The target was a bacterial DUF3052 domain-containing protein. Its binding site spanned a helix and neighbouring strands, with hydrophobic side chains set among charged ones.

Target sequence: MAKNVGYAKRSLIDKLGLKSGHRACFHGAPDDYESTLGVLPEEVTVVRQLRGEFDFIQFFTDRRAVLGKRLPALKKALKKDGMLWVSWPKKASGVPTDVTEDVVRETALGNGLVDVKVAAVDDVWSGLKLVYRKRDR

Starting minibinder, 77 residues: QYSFEMYEALYLFVARLRRRGLASDRDVRNMDRIYRRERRRAYGEDEDEDEDEGEGEDEGESDEELVERYRRIYLAQ

Predicted complex (target, then binder):
């Protein structure tokens, strides 16, 4: 009966690029996001407060005003070789939002970060991966 | 061609002009496509299959002409 040879779908962890040894912060995440992520890579340290610098930050918001207000602090907390995912509700989710991919990109570029990848996080949330410009590293 | 930073600036500039009614939705879409292409070249992330070519049909202005048109406006301010 165990003929189902599972193939590994690309996990959300692999899609987001969360790696072993990362110091990570998940801010504003949905209540069961840890279940969505699954098992974290070895030696990932999850820190609840935006204190110090991080390899990986994921910030969830449904309001562009909040994104604009928080992005400078998120950038300061991001290591020069780190990644910041901004996540917002998909249009199809039915969750009201004034955040779009273009809003996130424009906000990032205005704050010295560059968008490099878009991904669906789950059925509700999209994400845009932001990094420091190469010249700023 | 131009530095990626020029494409960033033009992306933002065209978006700002659109909000003022001074750039078309088509120009915004084309500049967005150009920006994403140059982003891939500069950062190398996310090898999406190239975007649908259907909207790339030339109707009198190439990507290069579009970029140069807005670049001239941008630099003149």
């Amino acid at each position: 009966m165990a003929k189902n040879v599972g193939y590994a779908k690309r996990s959300l962890i692999d899609k987001l690029g969360l790696k072993s040894g990362h110091r990570a912060c998940f801010h504003g995440a949905p209540d069961d996001y840890e279940s969505t992520l699954g098992v974290l890579p070895e030696e990932v340290t999850v820190v609840r407060q935006l204190r110090g610098e991080f390899d990986f930050i994921q910030f969830f918001t449904d309001r562009r005003a909040v994104l604009g207000k928080r992005l400078p602090a998120l950038k300061k907390a991001l290591k020069k070789d780190g990644m910041l995912w901004v996540s917002w509700p998909k249009k199809a989710s039915g969750v009201p939002t004034d955040v779009t991919e273009d809003v996130v990109r424009e906000t990032a570029l205005g704050n010295g970060l560059v968008d490099v990848k878009v991904a669906a996080v789950d059925d509700v949330w999209s994400g845009l991966k932001l990094v420091y410009r190469k010249r700023d590293r | 061609q131009y530095s990626f930073e020029m494409y960033e600036a033009l992306y933002l500039f065209v978006a700002r002009l659109r909000r003022r009614g001074l750039a078309s939705d088509r120009d915004v879409r084309n500049m967005d496509r150009i920006y994403r292409r140059e982003r891939r070249r500069a950062y190398g992330e996310d090898e999406d299959e190239d975007e649908d070519e259907g909207e790339g049909e030339d109707e009198g202005e190439s990507d290069e002409e579009l970029v140069e048109r807005y670049r001239r406006i941008y630099l003149a301010q």

All structures and binding changes here were computed, not measured. Residues numbered above 100 belong to the target, and the others to the binder.

## Design 1: N30R

N30R was predicted to be neutral. Neither asparagine nor arginine at this position in the binder's second helix made steady contact with the target, and the starting design remained the current lead.

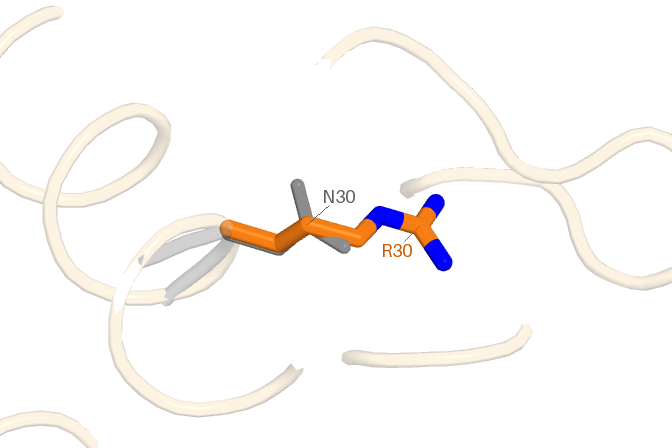
N30R, with the old side chain gray and the new one orange; target residues, blue elsewhere, are too distant to appear. The close-ups each come from a single predicted structure, whose polar contacts are dashed; only those that persist from model to model count as bonds in the text.

## Design 2: E5P/E8K/R39A/Y43R

With E5P/E8K/R39A/Y43R, computed binding went down sharply. Glu5, Glu8 and Arg39 had formed salt bridges with Arg135, Arg133 and Asp115, respectively, while Tyr43 had rested against Val114, Val116 and Val131. The variant could not be placed reliably, and no single replacement could be blamed.

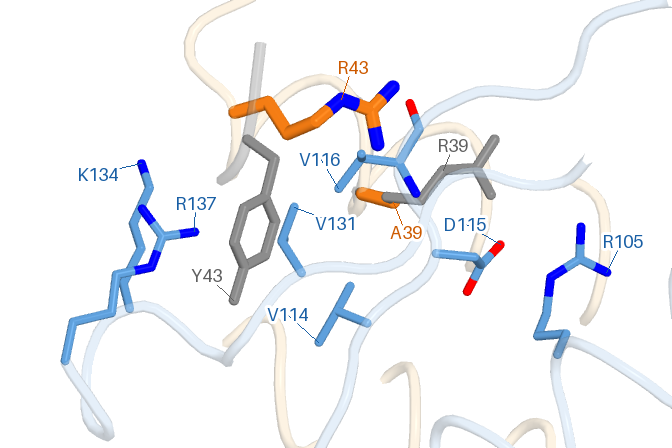
Y43R and R39A, laid onto the earlier pose, near target Val114, Asp115 and Val131.

## Design 3: L12I/R39L/E45F/D46Y

L12I/R39L/E45F/D46Y was predicted to impair binding severely. No dependable pose emerged, but hydrophobic side chains could not have preserved the salt bridges from Arg39 to Asp115 and from Glu45 to Lys129, a plausible cost.

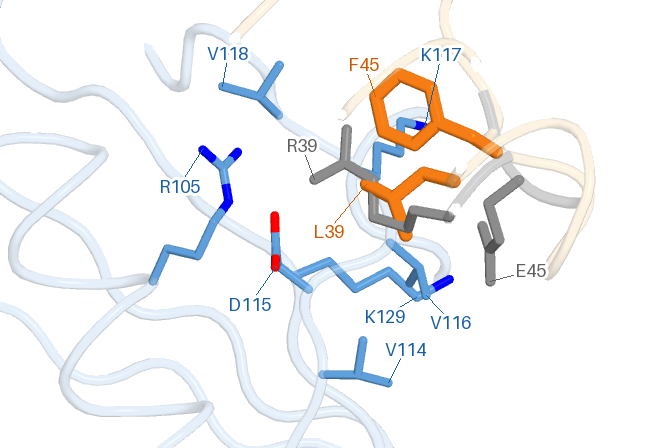
R39L and E45F near target Asp115, Val116 and Lys129.

## Design 4: E45T

E45T made the modelled interaction much weaker. Glu45, in the loop after the second helix, had lain against Val116 and paired with Lys129. Threonine made no lasting contact, and Tyr43 lost touch with Val131, suggesting that glutamate's reach and charge helped secure this end of the interface.

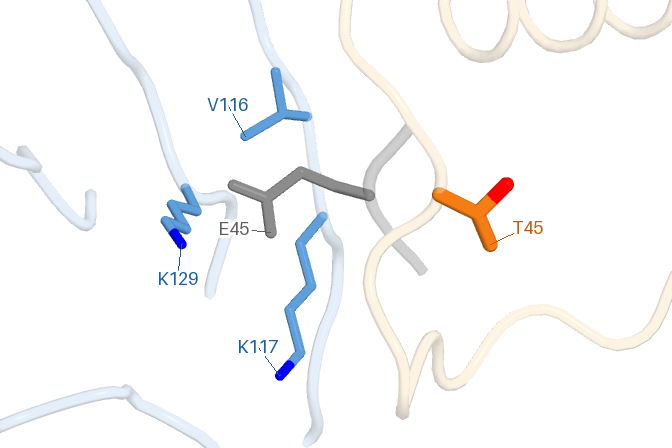
E45T beside target Val116, Lys117 and Lys129.

## Design 5: F4W/L12T/Y43R/E45A

By the score, F4W/L12T/Y43R/E45A was far inferior. It altered the side chains covering Leu109, Val114 and Val116 and removed the acidic partner of Lys129. Without a trustworthy pose, the individual effects stayed unclear.

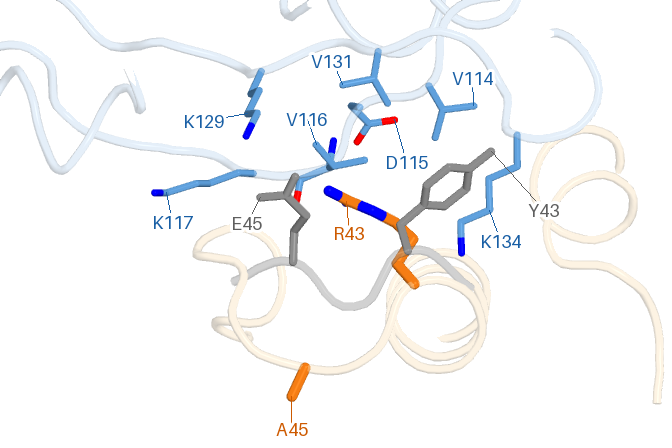
Y43R and E45A, laid onto the earlier pose, near target Val116, Lys129 and Val131.

## Design 6: R19L/R39K/A42L/E45D

R19L/R39K/A42L/E45D was predicted to be strongly deleterious. Leu19 gave up arginine's salt bridge to Glu106, and the shorter Asp45 touched Lys117 instead of Val116 and Lys129. Lys39 still paired with Asp115, and Leu42 kept the backbone hydrogen bond to Lys134. The broken charge pairs may have contributed, as may reduced packing by Tyr11.

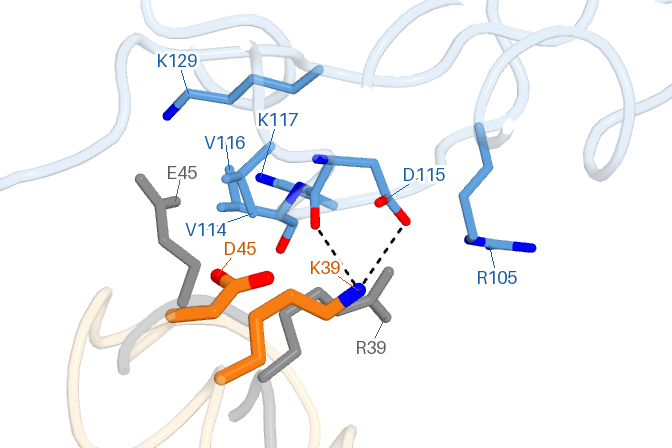
R39K and E45D near target Asp115, Lys117 and Lys129.

## Design 7: L12Y

After L12Y, computed binding fell steeply. Leu12, in the first helix, had nestled against Glu106 and Leu109. The larger tyrosine may not have fitted there, though the pose was too uncertain to tell.

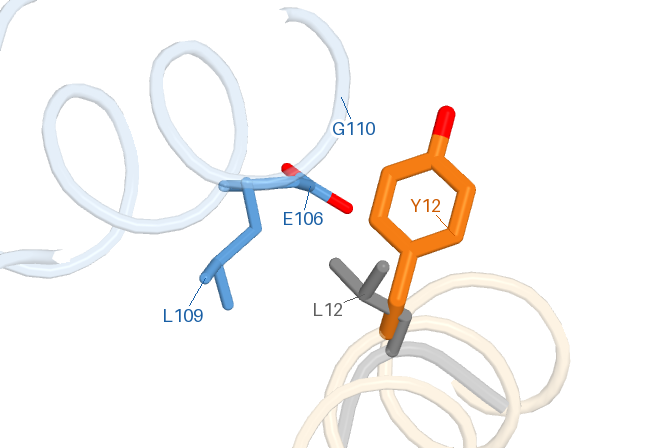
L12Y beside target Glu106, Leu109 and Gly110.

## Design 8: D32L

D32L made the modelled interaction stronger. Asp32, in the second helix, had formed a salt bridge with Arg105 but also sat near the negative Asp102. Leucine packed against Arg105 instead, Arg36 gained a salt bridge to Glu101, and Tyr11 gained hydrogen bonds to Arg105 and Glu106. Relief from repulsion, along with these contacts, probably outweighed the lost pairing. This design became the current lead.

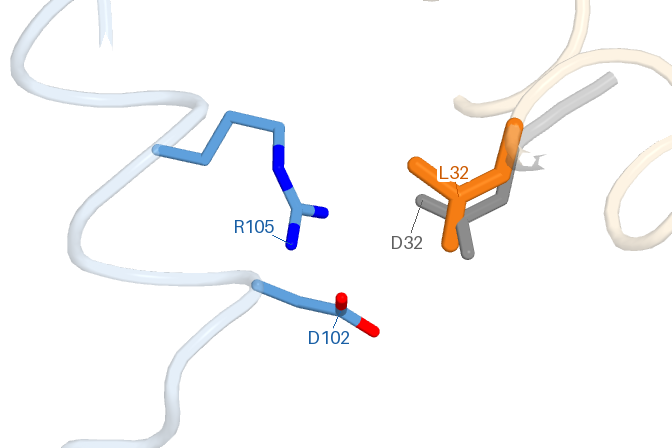
D32L beside target Asp102 and Arg105.

## Design 9: M6D/E8Y/A9D/E47D

M6D/E8Y/A9D/E47D was predicted to improve binding. In the first helix, Tyr8 traded glutamate's salt bridge for broad packing across Leu109, Gly112, Leu113, Val114 and Arg133, plus hydrogen bonds to the backbone of Leu109 and Leu113. Asp9 and Glu5 now paired with Arg133. Asp6 made no steady contact, and Asp47 only grazed Val118. The gain could not be assigned to one replacement, and all four entered the current lead.

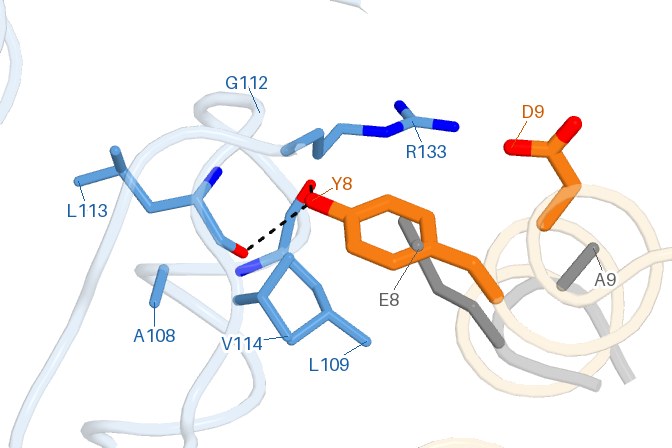
E8Y and A9D near target Leu109, Leu113 and Arg133.

## Design 10: D6I/Y8A/D27E/I73L

D6I/Y8A/D27E/I73L left computed binding about level and was not kept. Ala8 only brushed Leu109 and Arg133, and the other replacements lay off the interface. New packing by Leu12 and Tyr35 may have compensated, but Tyr8 seemed less important than its contacts implied.

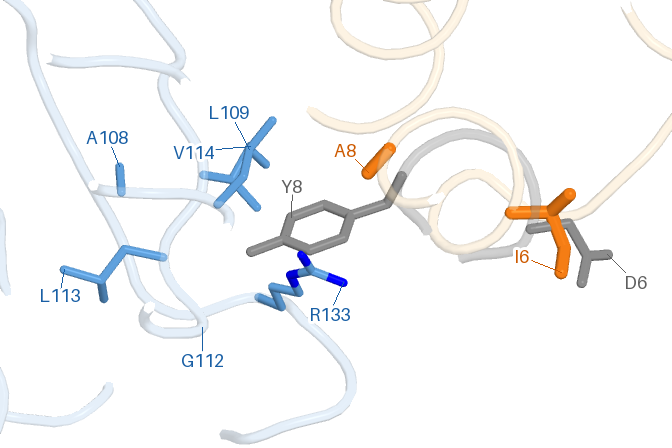
Y8A and D6I, with target Leu109, Val114 and Arg133.

## Design 11: R39K

R39K alone was predicted to be highly deleterious. Arg39, in the second helix, had touched Val114 and engaged both the side chain and backbone of Asp115. The variant had no reliable pose, suggesting that positive charge alone could not replace arginine's longer, forked side chain. Lysine had reached Asp115 in design 6, however, so the contacts did not fully explain the loss.

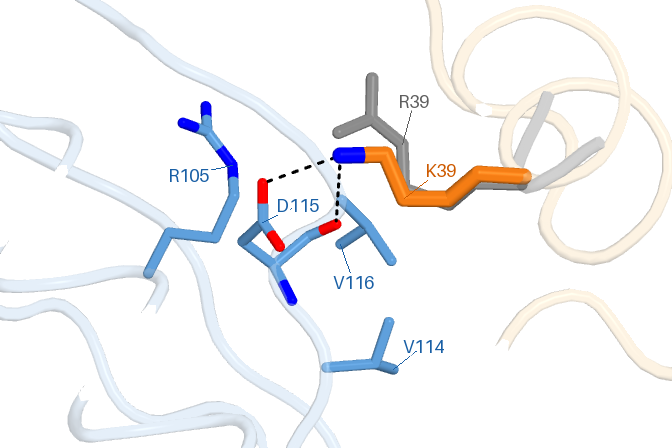
R39K beside target Arg105, Val114 and Asp115.

## Design 12: Y8A/A15I/G54D/E64D

Y8A/A15I/G54D/E64D was comparable to the current lead by the score and did not displace it. Ala8 again surrendered tyrosine's contacts, Ile15 met Glu106 as alanine had, and Asp54 and Asp64 stayed clear of the target. Rearranged contacts at Glu5 and Asp9 perhaps offset the missing ring.

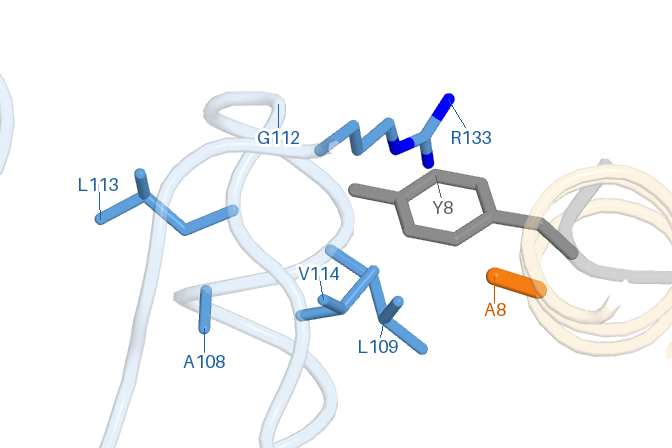
Y8A beside target Leu109, Val114 and Arg133.

## Design 13: E5D/Y8R/R39K/E45D

With E5D/Y8R/R39K/E45D, the modelled interaction got weaker. Arg8 brought positive charge near Arg133, which lost its pairing with Asp9, and Asp45 no longer reached Lys129. Asp5 and Lys39 retained their salt bridges. Why this combination cost less than R39K alone was unclear.

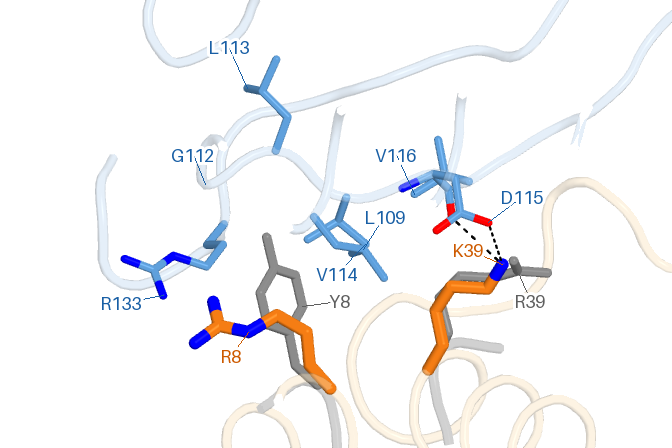
Y8R and R39K near target Leu109, Asp115 and Arg133.

## Design 14: L32K

L32K sent computed binding far down. Lysine gained a salt bridge to Asp102 but put like charge beside Arg105, where leucine had packed. This mirrored the original aspartate: next to two opposite target charges, either sign apparently met repulsion.

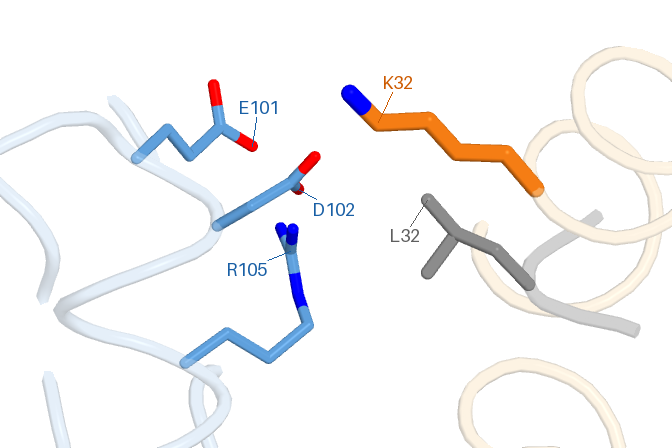
L32K beside target Glu101, Asp102 and Arg105.

## Design 15: G54D

G54D had a neutral predicted effect and was not carried forward. Position 54 lay in the binder's long acidic loop, without a stable target contact before or after.

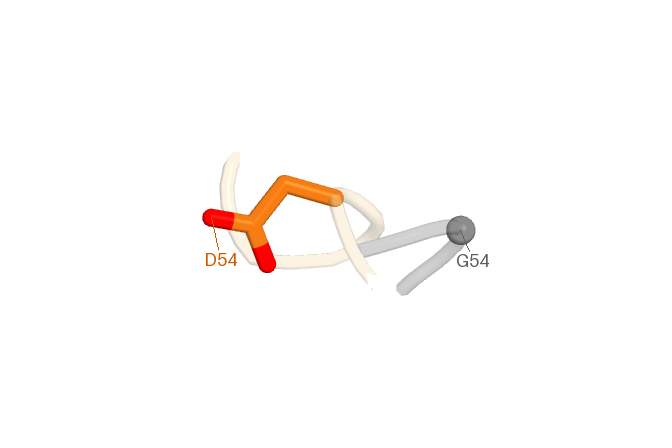
G54D, with no target residue near enough to draw.

## Design 16: D9R/Y11T/Y35A/R39T

D9R/Y11T/Y35A/R39T was predicted to impair binding greatly. Tyr11 and Tyr35 had covered Leu109, Tyr35 and Arg39 had bonded to Asp115, and Asp9 had paired with Arg133. Disturbing all of these probably removed too much support, although no credible pose was available to confirm it.

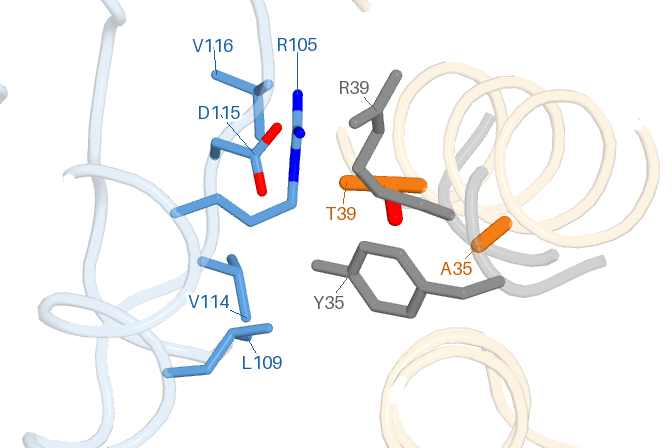
R39T and Y35A near target Arg105, Leu109 and Asp115.

## Design 17: Y8E/D9A/L32T/Y74L

Y8E/D9A/L32T/Y74L hardly changed the modelled interaction, so the current lead stood. Glu8 recovered the Arg133 salt bridge as Ala9 relinquished it, and Leu74 was outside the interface. Thr32 only skimmed Arg105, hinting that being uncharged mattered more here than close packing.

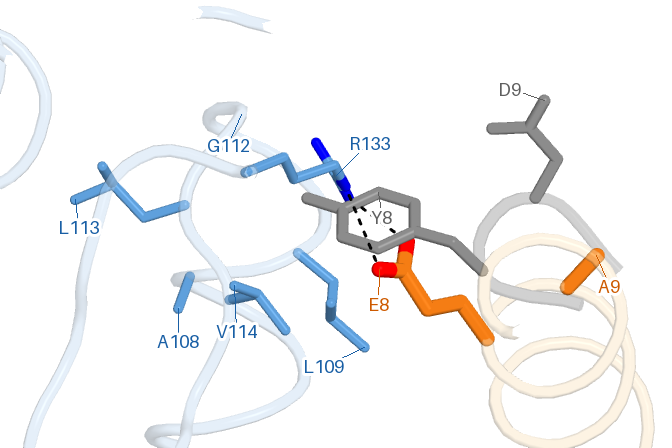
Y8E and D9A near target Leu109 and Arg133.

## Design 18: Y8E/D9A/A15L/L32T

With Y8E/D9A/A15L/L32T, computed binding held roughly steady, leaving the current lead in place. Glu8 again paired with Arg133, Thr32 made only glancing contacts, and Leu15 leaned on Asp102 rather than Glu106. The first helix seemed to tolerate several arrangements at positions 8, 9 and 15.

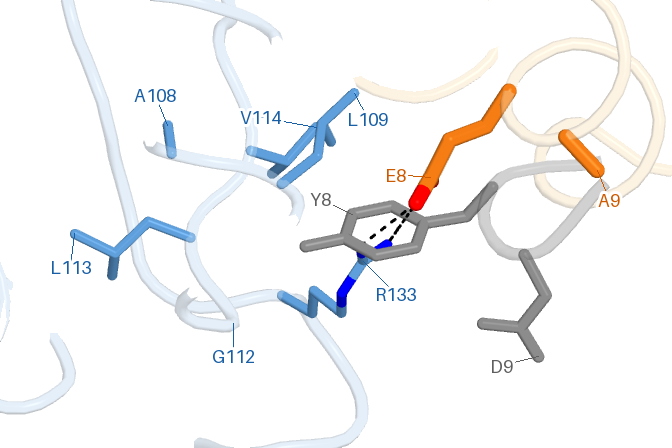
Y8E and D9A with target Leu109, Val114 and Arg133.

## What the predictions favored

The best design was design 9, carrying M6D/E8Y/A9D/D32L/E47D relative to the start. Its predicted binding was far stronger than the starting design's, and its interface was modelled with confidence.

Final sequence: QYSFEDYYDLYLFVARLRRRGLASDRDVRNMLRIYRRERRRAYGEDDDEDEDEGEGEDEGESDEELVERYRRIYLAQ

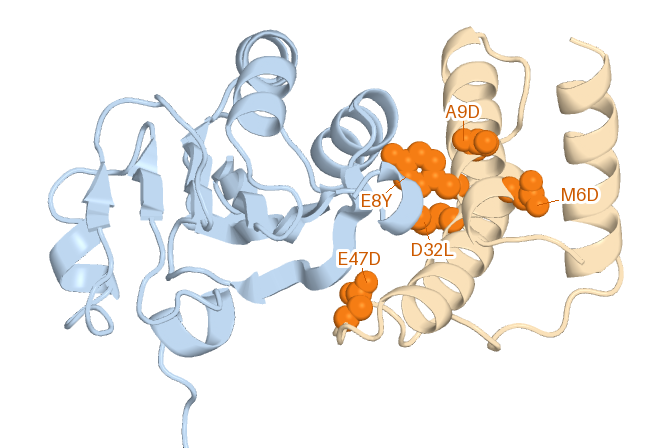
The final complex, with the target pale blue, the binder pale orange and side chains that differ from the start as orange spheres.

The predictions favored hydrophobic and aromatic cover for the target's Leu109, Val114, Val116 and Val131, supplied by the binder's Phe4, Tyr11, Leu12, Tyr35 and Tyr43. Of these, only Leu12 was tested alone. Around that patch, they favored arginine at 39 for Asp115, glutamate at 45 for Lys129, and an uncharged side chain such as leucine at 32, beside Asp102 and Arg105. Position 8 accepted tyrosine, alanine or glutamate in combinations that kept an acid at 8 or 9, near the target's Arg133 and Arg135.

The predictions argued against either charge at 32, tyrosine at 12, and shorter side chains at 39 or 45. Less certainly, because the evidence came from combined replacements, they also disfavored arginine at 8 or 9 and removal of the rings at 11, 35 and 43.